Substitutions in a minibinder against a Planctomycetota acyl-CoA thioesterase

Target, acyl-CoA thioesterase from a Planctomycetota bacterium: MTSELPQGVFVHEHTVRFHETDRAGIIYFARVFEYCHIAFEEMLRAIFGGVDTLFRHGTWGMPLVDAKTRYLKPIYLDERLRIELRVARLGRGSVRFAYRVLGPDGTLRAETELTHAIVSMAEFEPQPVPPELRAGLQGLGLVPADAGGE

Starting minibinder: GERYEIRFGNAVVRVERDGDNGDFHVSFSQSKDPKDLLETFKDLRNFLENSESLELLSESESISPDPLKNLVKVLFALFFFFFSDERFERLSS

Predicted starting complex, target first:
Amino acid sequence: MTSELPQGVFVHEHTVRFHETDRAGIIYFARVFEYCHIAFEEMLRAIFGGVDTLFRHGTWGMPLVDAKTRYLKPIYLDERLRIELRVARLGRGSVRFAYRVLGPDGTLRAETELTHAIVSMAEFEPQPVPPELRAGLQGLGLVPADAGGE
Amino acid sequence: GERYEIRFGNAVVRVERDGDNGDFHVSFSQSKDPKDLLETFKDLRNFLENSESLELLSESESISPDPLKNLVKVLFALFFFFFSDERFERLSS
Repeated sequence: MTSELPQGVFVHEHTVRFHETDRAGIIYFARVFEYCHIAFEEMLRAIFGGVDTLFRHGTWGMPLVDAKTRYLKPIYLDERLRIELRVARLGRGSVRFAYRVLGPDGTLRAETELTHAIVSMAEFEPQPVPPELRAGLQGLGLVPADAGGE
Repeated sequence: GERYEIRFGNAVVRVERDGDNGDFHVSFSQSKDPKDLLETFKDLRNFLENSESLELLSESESISPDPLKNLVKVLFALFFFFFSDERFERLSS
């Protein structure tokens, strides 16, 4: 059984720390968005070599315009989470990422979708998904290469 | 189940709790028009600076920060991740 090529998943792992949890040792629920955002940040780091240049001097931005999370099971202190990031939709001027947050036992703890619009920072206007971002996503296997390309 | 909705400019945060096993749904949406983003930024900043705690479902057992305020802070940080450092630093202070 091979799932590597058609599925395109970027994996990030996070071990839950003490300050992320309440007195019962369960994470504050907003932390799920943070874990997913870190996975997204690591993906961008893999594509661009770092996020600082994009953040400080980039000519385009990716503001968050939609977010949804379904919390299914508690996440506890010391658990090593597996966050699986995939591209759910690559639109003309937006990208939707889908995340599965898995516990160490393989149990699905949360499902998250984050949708980003692409904005020109010089004109502060919507713009298409930049070619370097599309190419980066393709290079990571998260978006299919055009069938005739390579 | 229970529903909460908060609006800031053109953004909406919704929190819903299923009545059965406590499944928890959070959604955030806002305008894709960048010009509307500035109004959202102003309102969200005001919310974070001036809001009272909003006890969101399980308030009495928790001794931690306001869960809704933390959610809004996280979404705000994600929202402005790609904007100028000047704006982001002001939000983080």

All structures and binding effects described here were predicted by computation rather than measured in a laboratory.

1. P67Q replaced a proline in the binder's third helix that lay against target F29. The substitution was predicted to stabilize the complex, and the variant became the incumbent, the design on which further changes were made. Glutamine kept the contact, reached target Y28 and hydrogen-bonded to the backbone of F29. Its longer, polar side chain probably served this loop better than the compact proline ring.

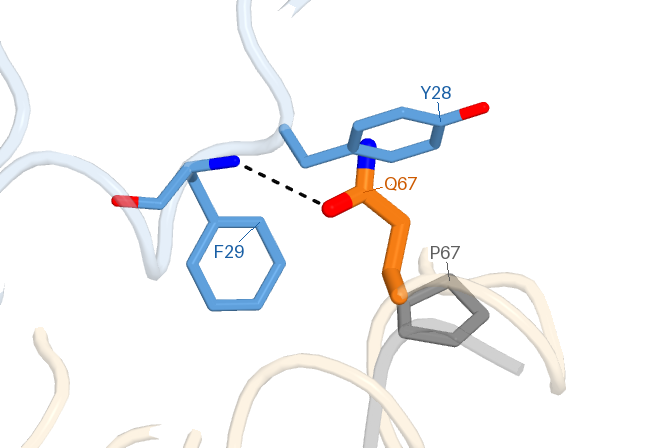
P67Q beside target Y28 and F29, with the old side chain gray, the new one orange and target residues blue. These views use one predicted model apiece and draw its polar contacts as dashes; the text follows the consensus of the predictions, so the two can differ.

2. K32R/L71K/L78E changed a loop lysine touching target V65 and two third-helix leucines, the first against target F29, A30 and F33, the second against F33, H37 and L64. The variant was predicted to be severely damaging and was discarded. No reliable binding arrangement emerged. Burying charges on a largely nonpolar surface was a likely cause, although the three effects could not be separated.

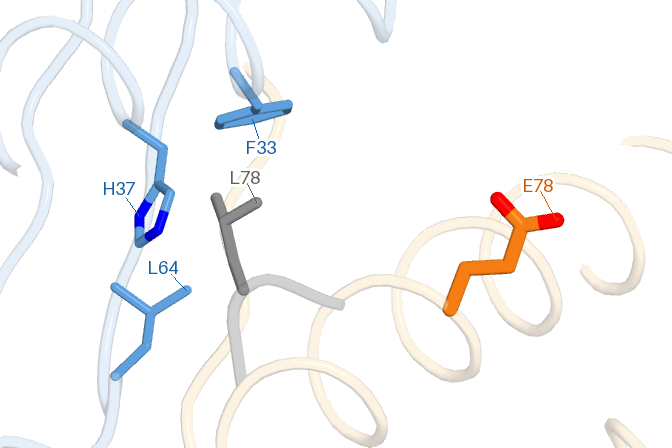
L78E with target F33, H37 and L64, the variant superposed on the earlier design's pose.

3. S29R lengthened a serine in the binder's third strand that only grazed target V65 and D66. It was predicted to be tolerated, without a clear gain, and serine was retained. Arginine formed a salt bridge with D66, but the attraction may only have repaid the cost of desolvating and ordering a flexible side chain.

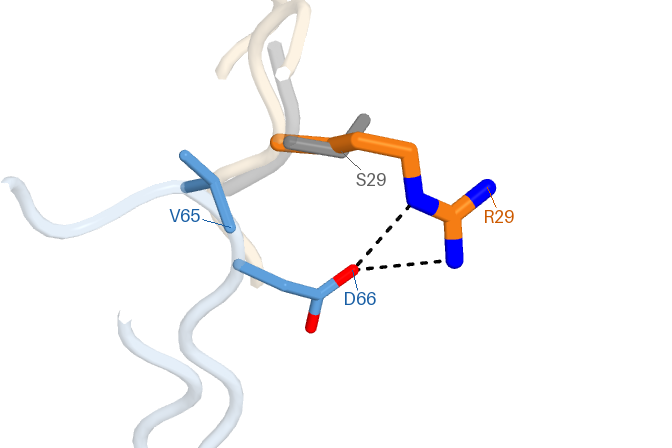
S29R near target V65 and D66.

4. V26E/F28E altered the strand that paired with the target through backbone hydrogen bonds to T69 and A67. Binder V26 had contacted target F29 and F33, and binder F28 the stretch from L64 to A67. The pair was predicted to destabilize the complex greatly and was dropped. The binder could no longer be placed with confidence, plausibly because carboxylates were ill suited to the nonpolar surface beside the paired strands.

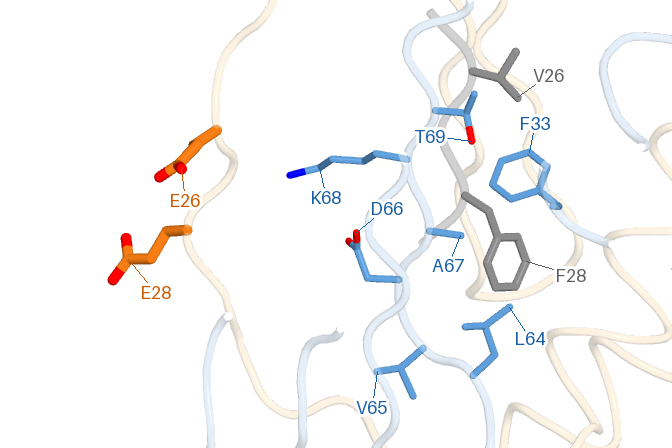
V26E/F28E superposed on the earlier pose, with target F33 and L64 through T69.

5. F24L/F81K removed two phenylalanines, a strand residue that touched target Y71 and hydrogen-bonded to its backbone, and a loop residue against target H37 and E41. The combination was computed to be favorable and became the incumbent. Binder L24 preserved the Y71 interactions and added target F29, while binder K81 formed a salt bridge with E41. Either a better nonpolar fit or the complementary charge could have been responsible.

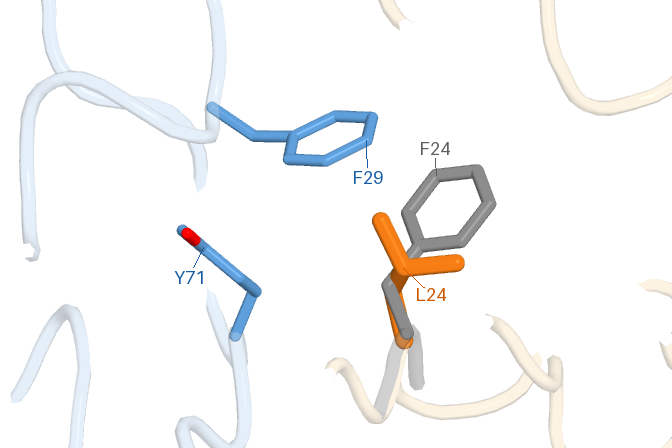
F24L next to target F29 and Y71.

6. L37Y/Q67F/L71D changed a first-helix leucine on target P63 and V65, the glutamine at target Y28 and F29, and the leucine on target F29, A30 and F33. This variant was computed to be unfavorable, and the incumbent stood. Binder Y37 lost V65, and F67 lacked the glutamine's hydrogen bond. Binder D71 hydrogen-bonded to the backbone of F29 and A30 but lost F33. Those new bonds apparently did not offset the combined losses.

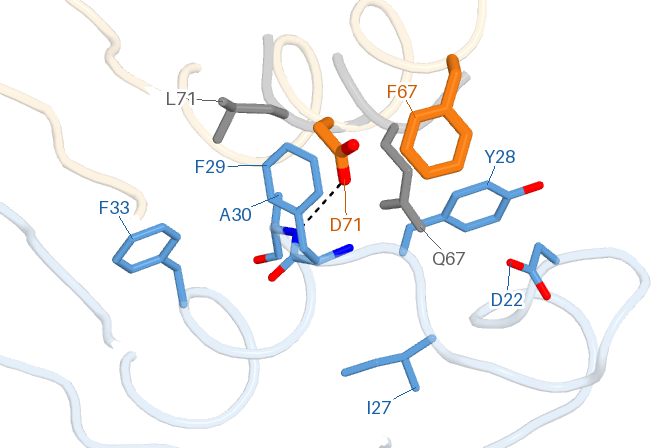
L71D and Q67F among target D22, I27, Y28, F29, A30 and F33.

7. F82L/L91F exchanged a loop phenylalanine touching target G61, P63 and M121, and a fourth-helix leucine touching target F124. Both were predicted to be tolerated together, but with no evident benefit they were not adopted. Binder L82 kept only P63, and F91 remained on F124. The lost contacts may have mattered little, or the larger residue at 91 may have compensated.

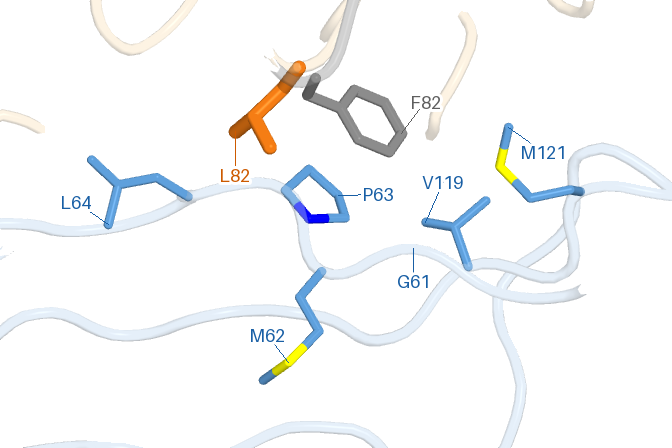
F82L with target G61, M62, P63, L64, V119 and M121.

8. D23S/L78R/D85P replaced a strand aspartate that touched target L72 and formed a salt bridge with R70, the leucine on target F33 and H37, and a fourth-helix aspartate at the fringe of target F55 and R56. A large destabilization was predicted, so none was kept. Binder S23 lost R70, R78 merely brushed target E34 and H37, and P85 made no consistent contact. Losing both an ion pair and a hydrophobic contact offered a reasonable explanation, though proline might also have disturbed the helix.

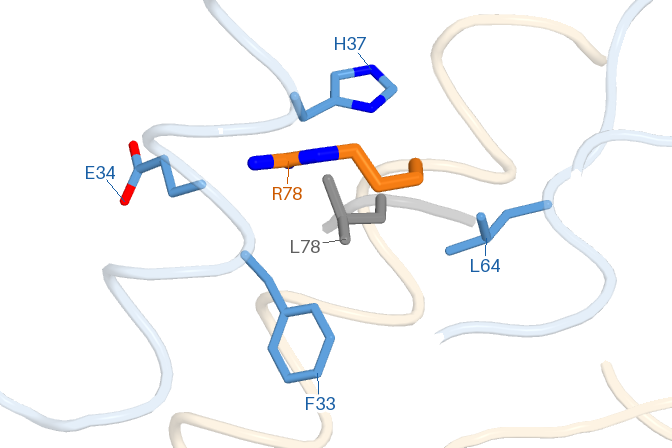
L78R near target F33, E34, H37 and L64.

9. V74I/L78I modified successive turns of the third helix, where valine met target A30 and E34 and leucine met target F33 and H37. The computed effect was neutral, leaving the incumbent in place. Binder I74 additionally reached target R31, and I78 reached target L64. Conserving aliphatic character seemed sufficient here, and the wider contacts brought no clear return.

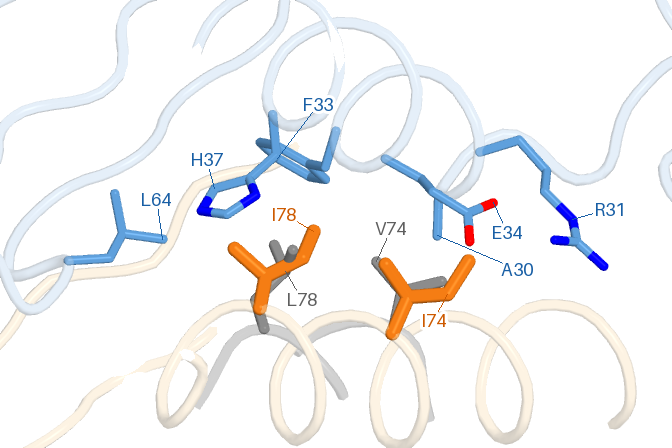
V74I/L78I facing target A30, R31, F33, E34, H37 and L64.

10. P34S/R87Q changed a first-helix proline nestled against target V119, F124, E125 and P126, and a fourth-helix arginine only loosely near target R56, G58 and M121. The pair was predicted to be tolerated, with no improvement, and was set aside. Binder S34 had no persistent partner, and Q87 skimmed target M121 and F124. The proline's contacts were perhaps less important than their extent suggested.

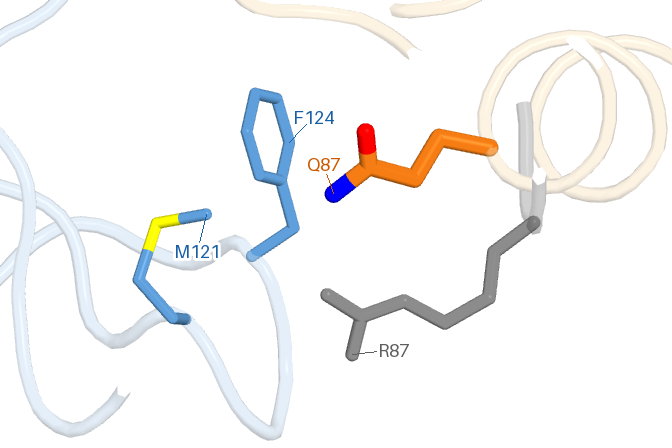
R87Q with target M121 and F124, the old binder superposed on the new pose.

11. L78N placed an amide of similar size where leucine had contacted target F33 and H37. It was predicted to be damaging, and leucine stayed. Asparagine retained H37 but lost F33. Made alone, this substitution gave the most direct evidence that position 78 favored a nonpolar side chain, in agreement with the earlier glutamate, arginine and isoleucine variants.

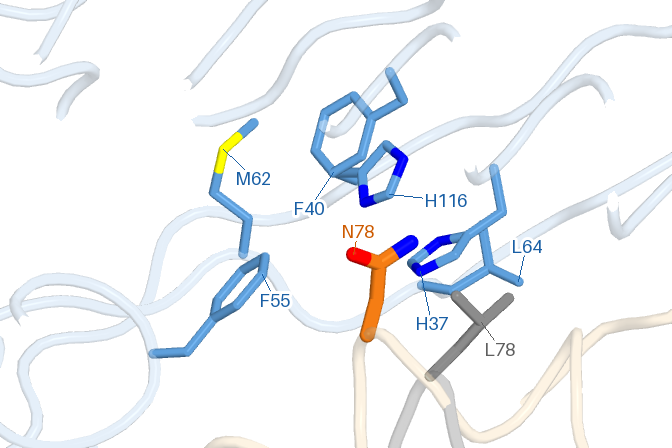
L78N with target H37, F40, F55, M62, L64 and H116, the old binder superposed on the new pose.

12. Q67Y/L78I/F82W changed the glutamine at target Y28 and F29, the leucine at target F33 and H37, and the phenylalanine at target G61, P63 and M121. The set was predicted to be advantageous and formed the new incumbent. Binder Y67 kept its aromatic neighbors and hydrogen-bonded to target D22 and the I27 backbone, while I78 traded F33 for target L64. Binder W82 spread across target F40, L54, F55 and G61 to P63, hydrogen-bonding to the M62 backbone. Both new aromatics combined a broad surface with a polar group, a plausible source of the gain, though neither was tested alone.

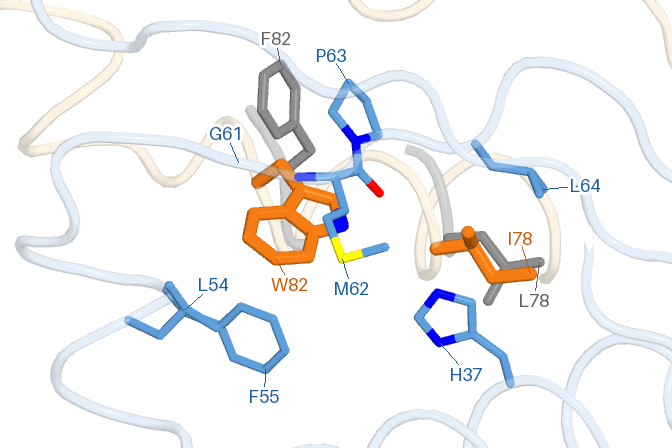
F82W and L78I with target H37, L54, F55 and G61 through L64.

13. F28K/N70M replaced the strand phenylalanine that touched target V65 and paired with the A67 backbone, and a third-helix asparagine against target Y28. The result was computed to be highly unfavorable, and the variant was abandoned. Binder M70 added target R31, but K28 scarcely reached V65 and lost its backbone bond, as did binder L24 with target Y71. Disrupted strand pairing was the likelier cause, echoing the earlier variant with a charge at 28.

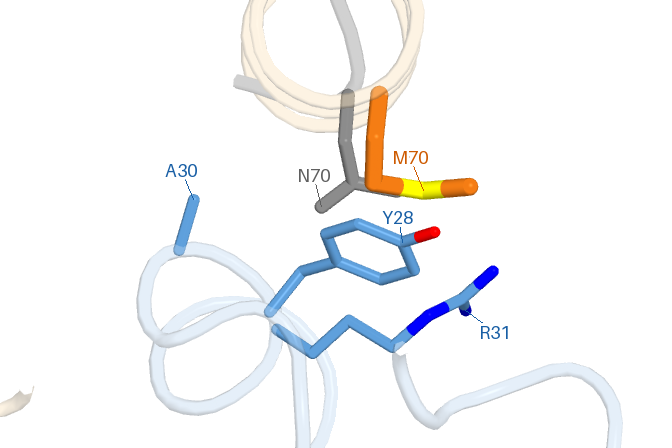
N70M beside target Y28, A30 and R31.

14. Y4L/N70D altered a first-strand tyrosine with no regular target contact and the asparagine against target Y28. Predicted to stabilize the complex, this variant took over as incumbent. Binder L4 remained away from the interface, whereas D70 kept Y28 and formed a salt bridge with target R31. The ion pair was the more obvious explanation, although an effect of L4 on the binder's fold could not be excluded.

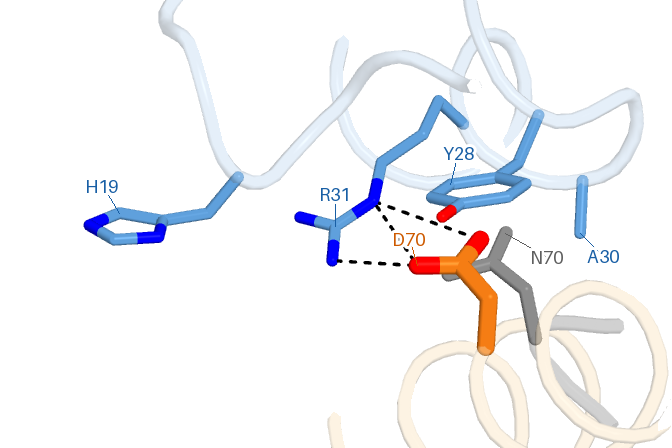
N70D with target H19, Y28, A30 and R31.

15. D23A/D70I/F79W replaced the aspartates paired with target R70 and R31, along with a third-helix phenylalanine in marginal contact with target L64. The changes were predicted to be strongly damaging and were not retained. Both salt bridges vanished. Binder A23 hardly met the target, and I70 touched only target Y28. A hydrogen bond from binder W79 to the L64 backbone apparently could not make up for the lost charge pairing.

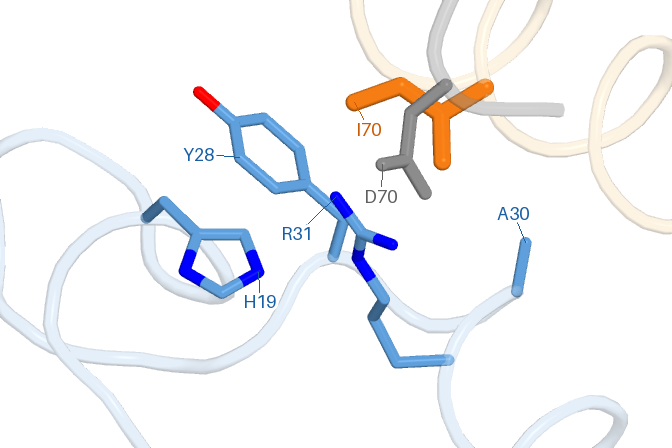
D70I near target H19, Y28, A30 and R31.

16. L24V shortened the strand leucine that lay against target Y71 and hydrogen-bonded to its backbone. Destabilization was predicted, so leucine was kept. Valine preserved both interactions, although binder D23 lost Y71 and binder K32 lost target A117. The contacts did not clearly explain the result, but valine may have filled the site less well.

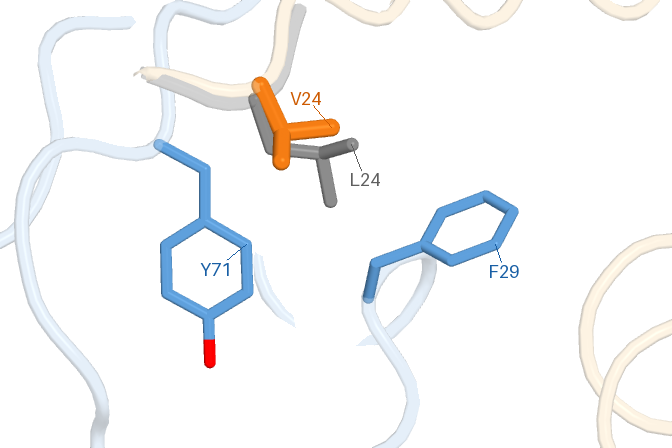
L24V beside target F29 and Y71.

17. L24Q/H25D/P34W changed the same leucine, the adjacent histidine against target R70, and the proline on target V119 and F124 to P126. The combination was computed to be unfavorable, and the incumbent remained. Binder Q24 kept only its backbone bond to target Y71, and W34 touched only F124. Binder D25 formed a salt bridge with R70 while binder D23 lost its own, so the ion pair seemed merely to have moved as nonpolar contact diminished.

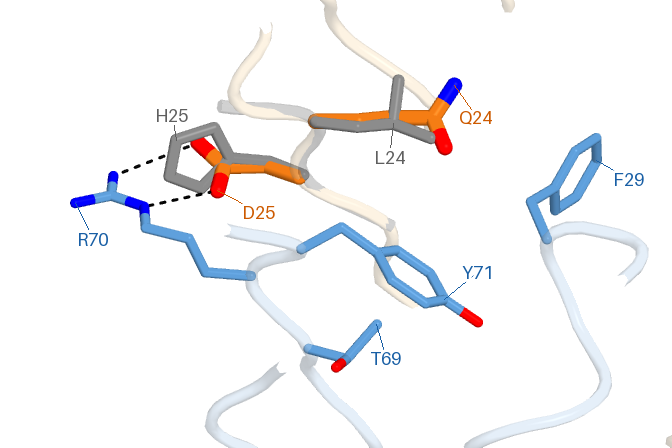
L24Q/H25D with target F29, T69, R70 and Y71.

The best design was variant 14, which carried Y4L/F24L/P67Y/N70D/L78I/F81K/F82W and was predicted, with a confidently modelled interface, to form a far more stable complex than the starting binder.

Final minibinder: GERLEIRFGNAVVRVERDGDNGDLHVSFSQSKDPKDLLETFKDLRNFLENSESLELLSESESISPDYLKDLVKVLFAIFFKWFSDERFERLSS

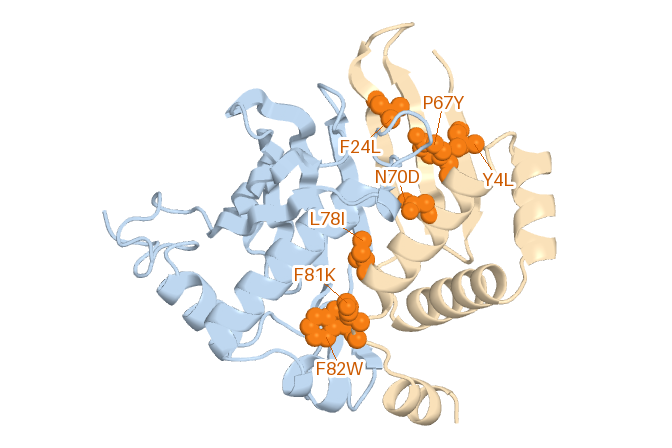
The final complex, with the target pale blue, the binder pale orange and side chains that differ from the start as orange spheres.

The predictions favored a binder whose third strand and following loop paired with the target backbone at V65, A67, T69 and Y71, with nonpolar side chains at binder positions 24, 26 and 28. Leucine was preferred to valine at 24. On the third helix, they favored leucine at 71, valine or isoleucine at 74, and leucine or isoleucine at 78, covering the target surface from F29 to H37. Aromatics able to hydrogen-bond accompanied a predicted gain, with binder Y67 near target D22 and Y28 and binder W82 among target F40, L54, F55 and M62.

Charge was favored where it met a complementary partner, with binder D23 at target R70, D70 at target R31 and possibly K81 near target E41, although an extra salt bridge from binder position 29 added nothing evident. The changes to avoid, on evidence drawn mostly from combined substitutions, were charges at binder positions 26, 28 and 71, polar or charged residues at 78, and removal of the aspartates facing the target's arginines.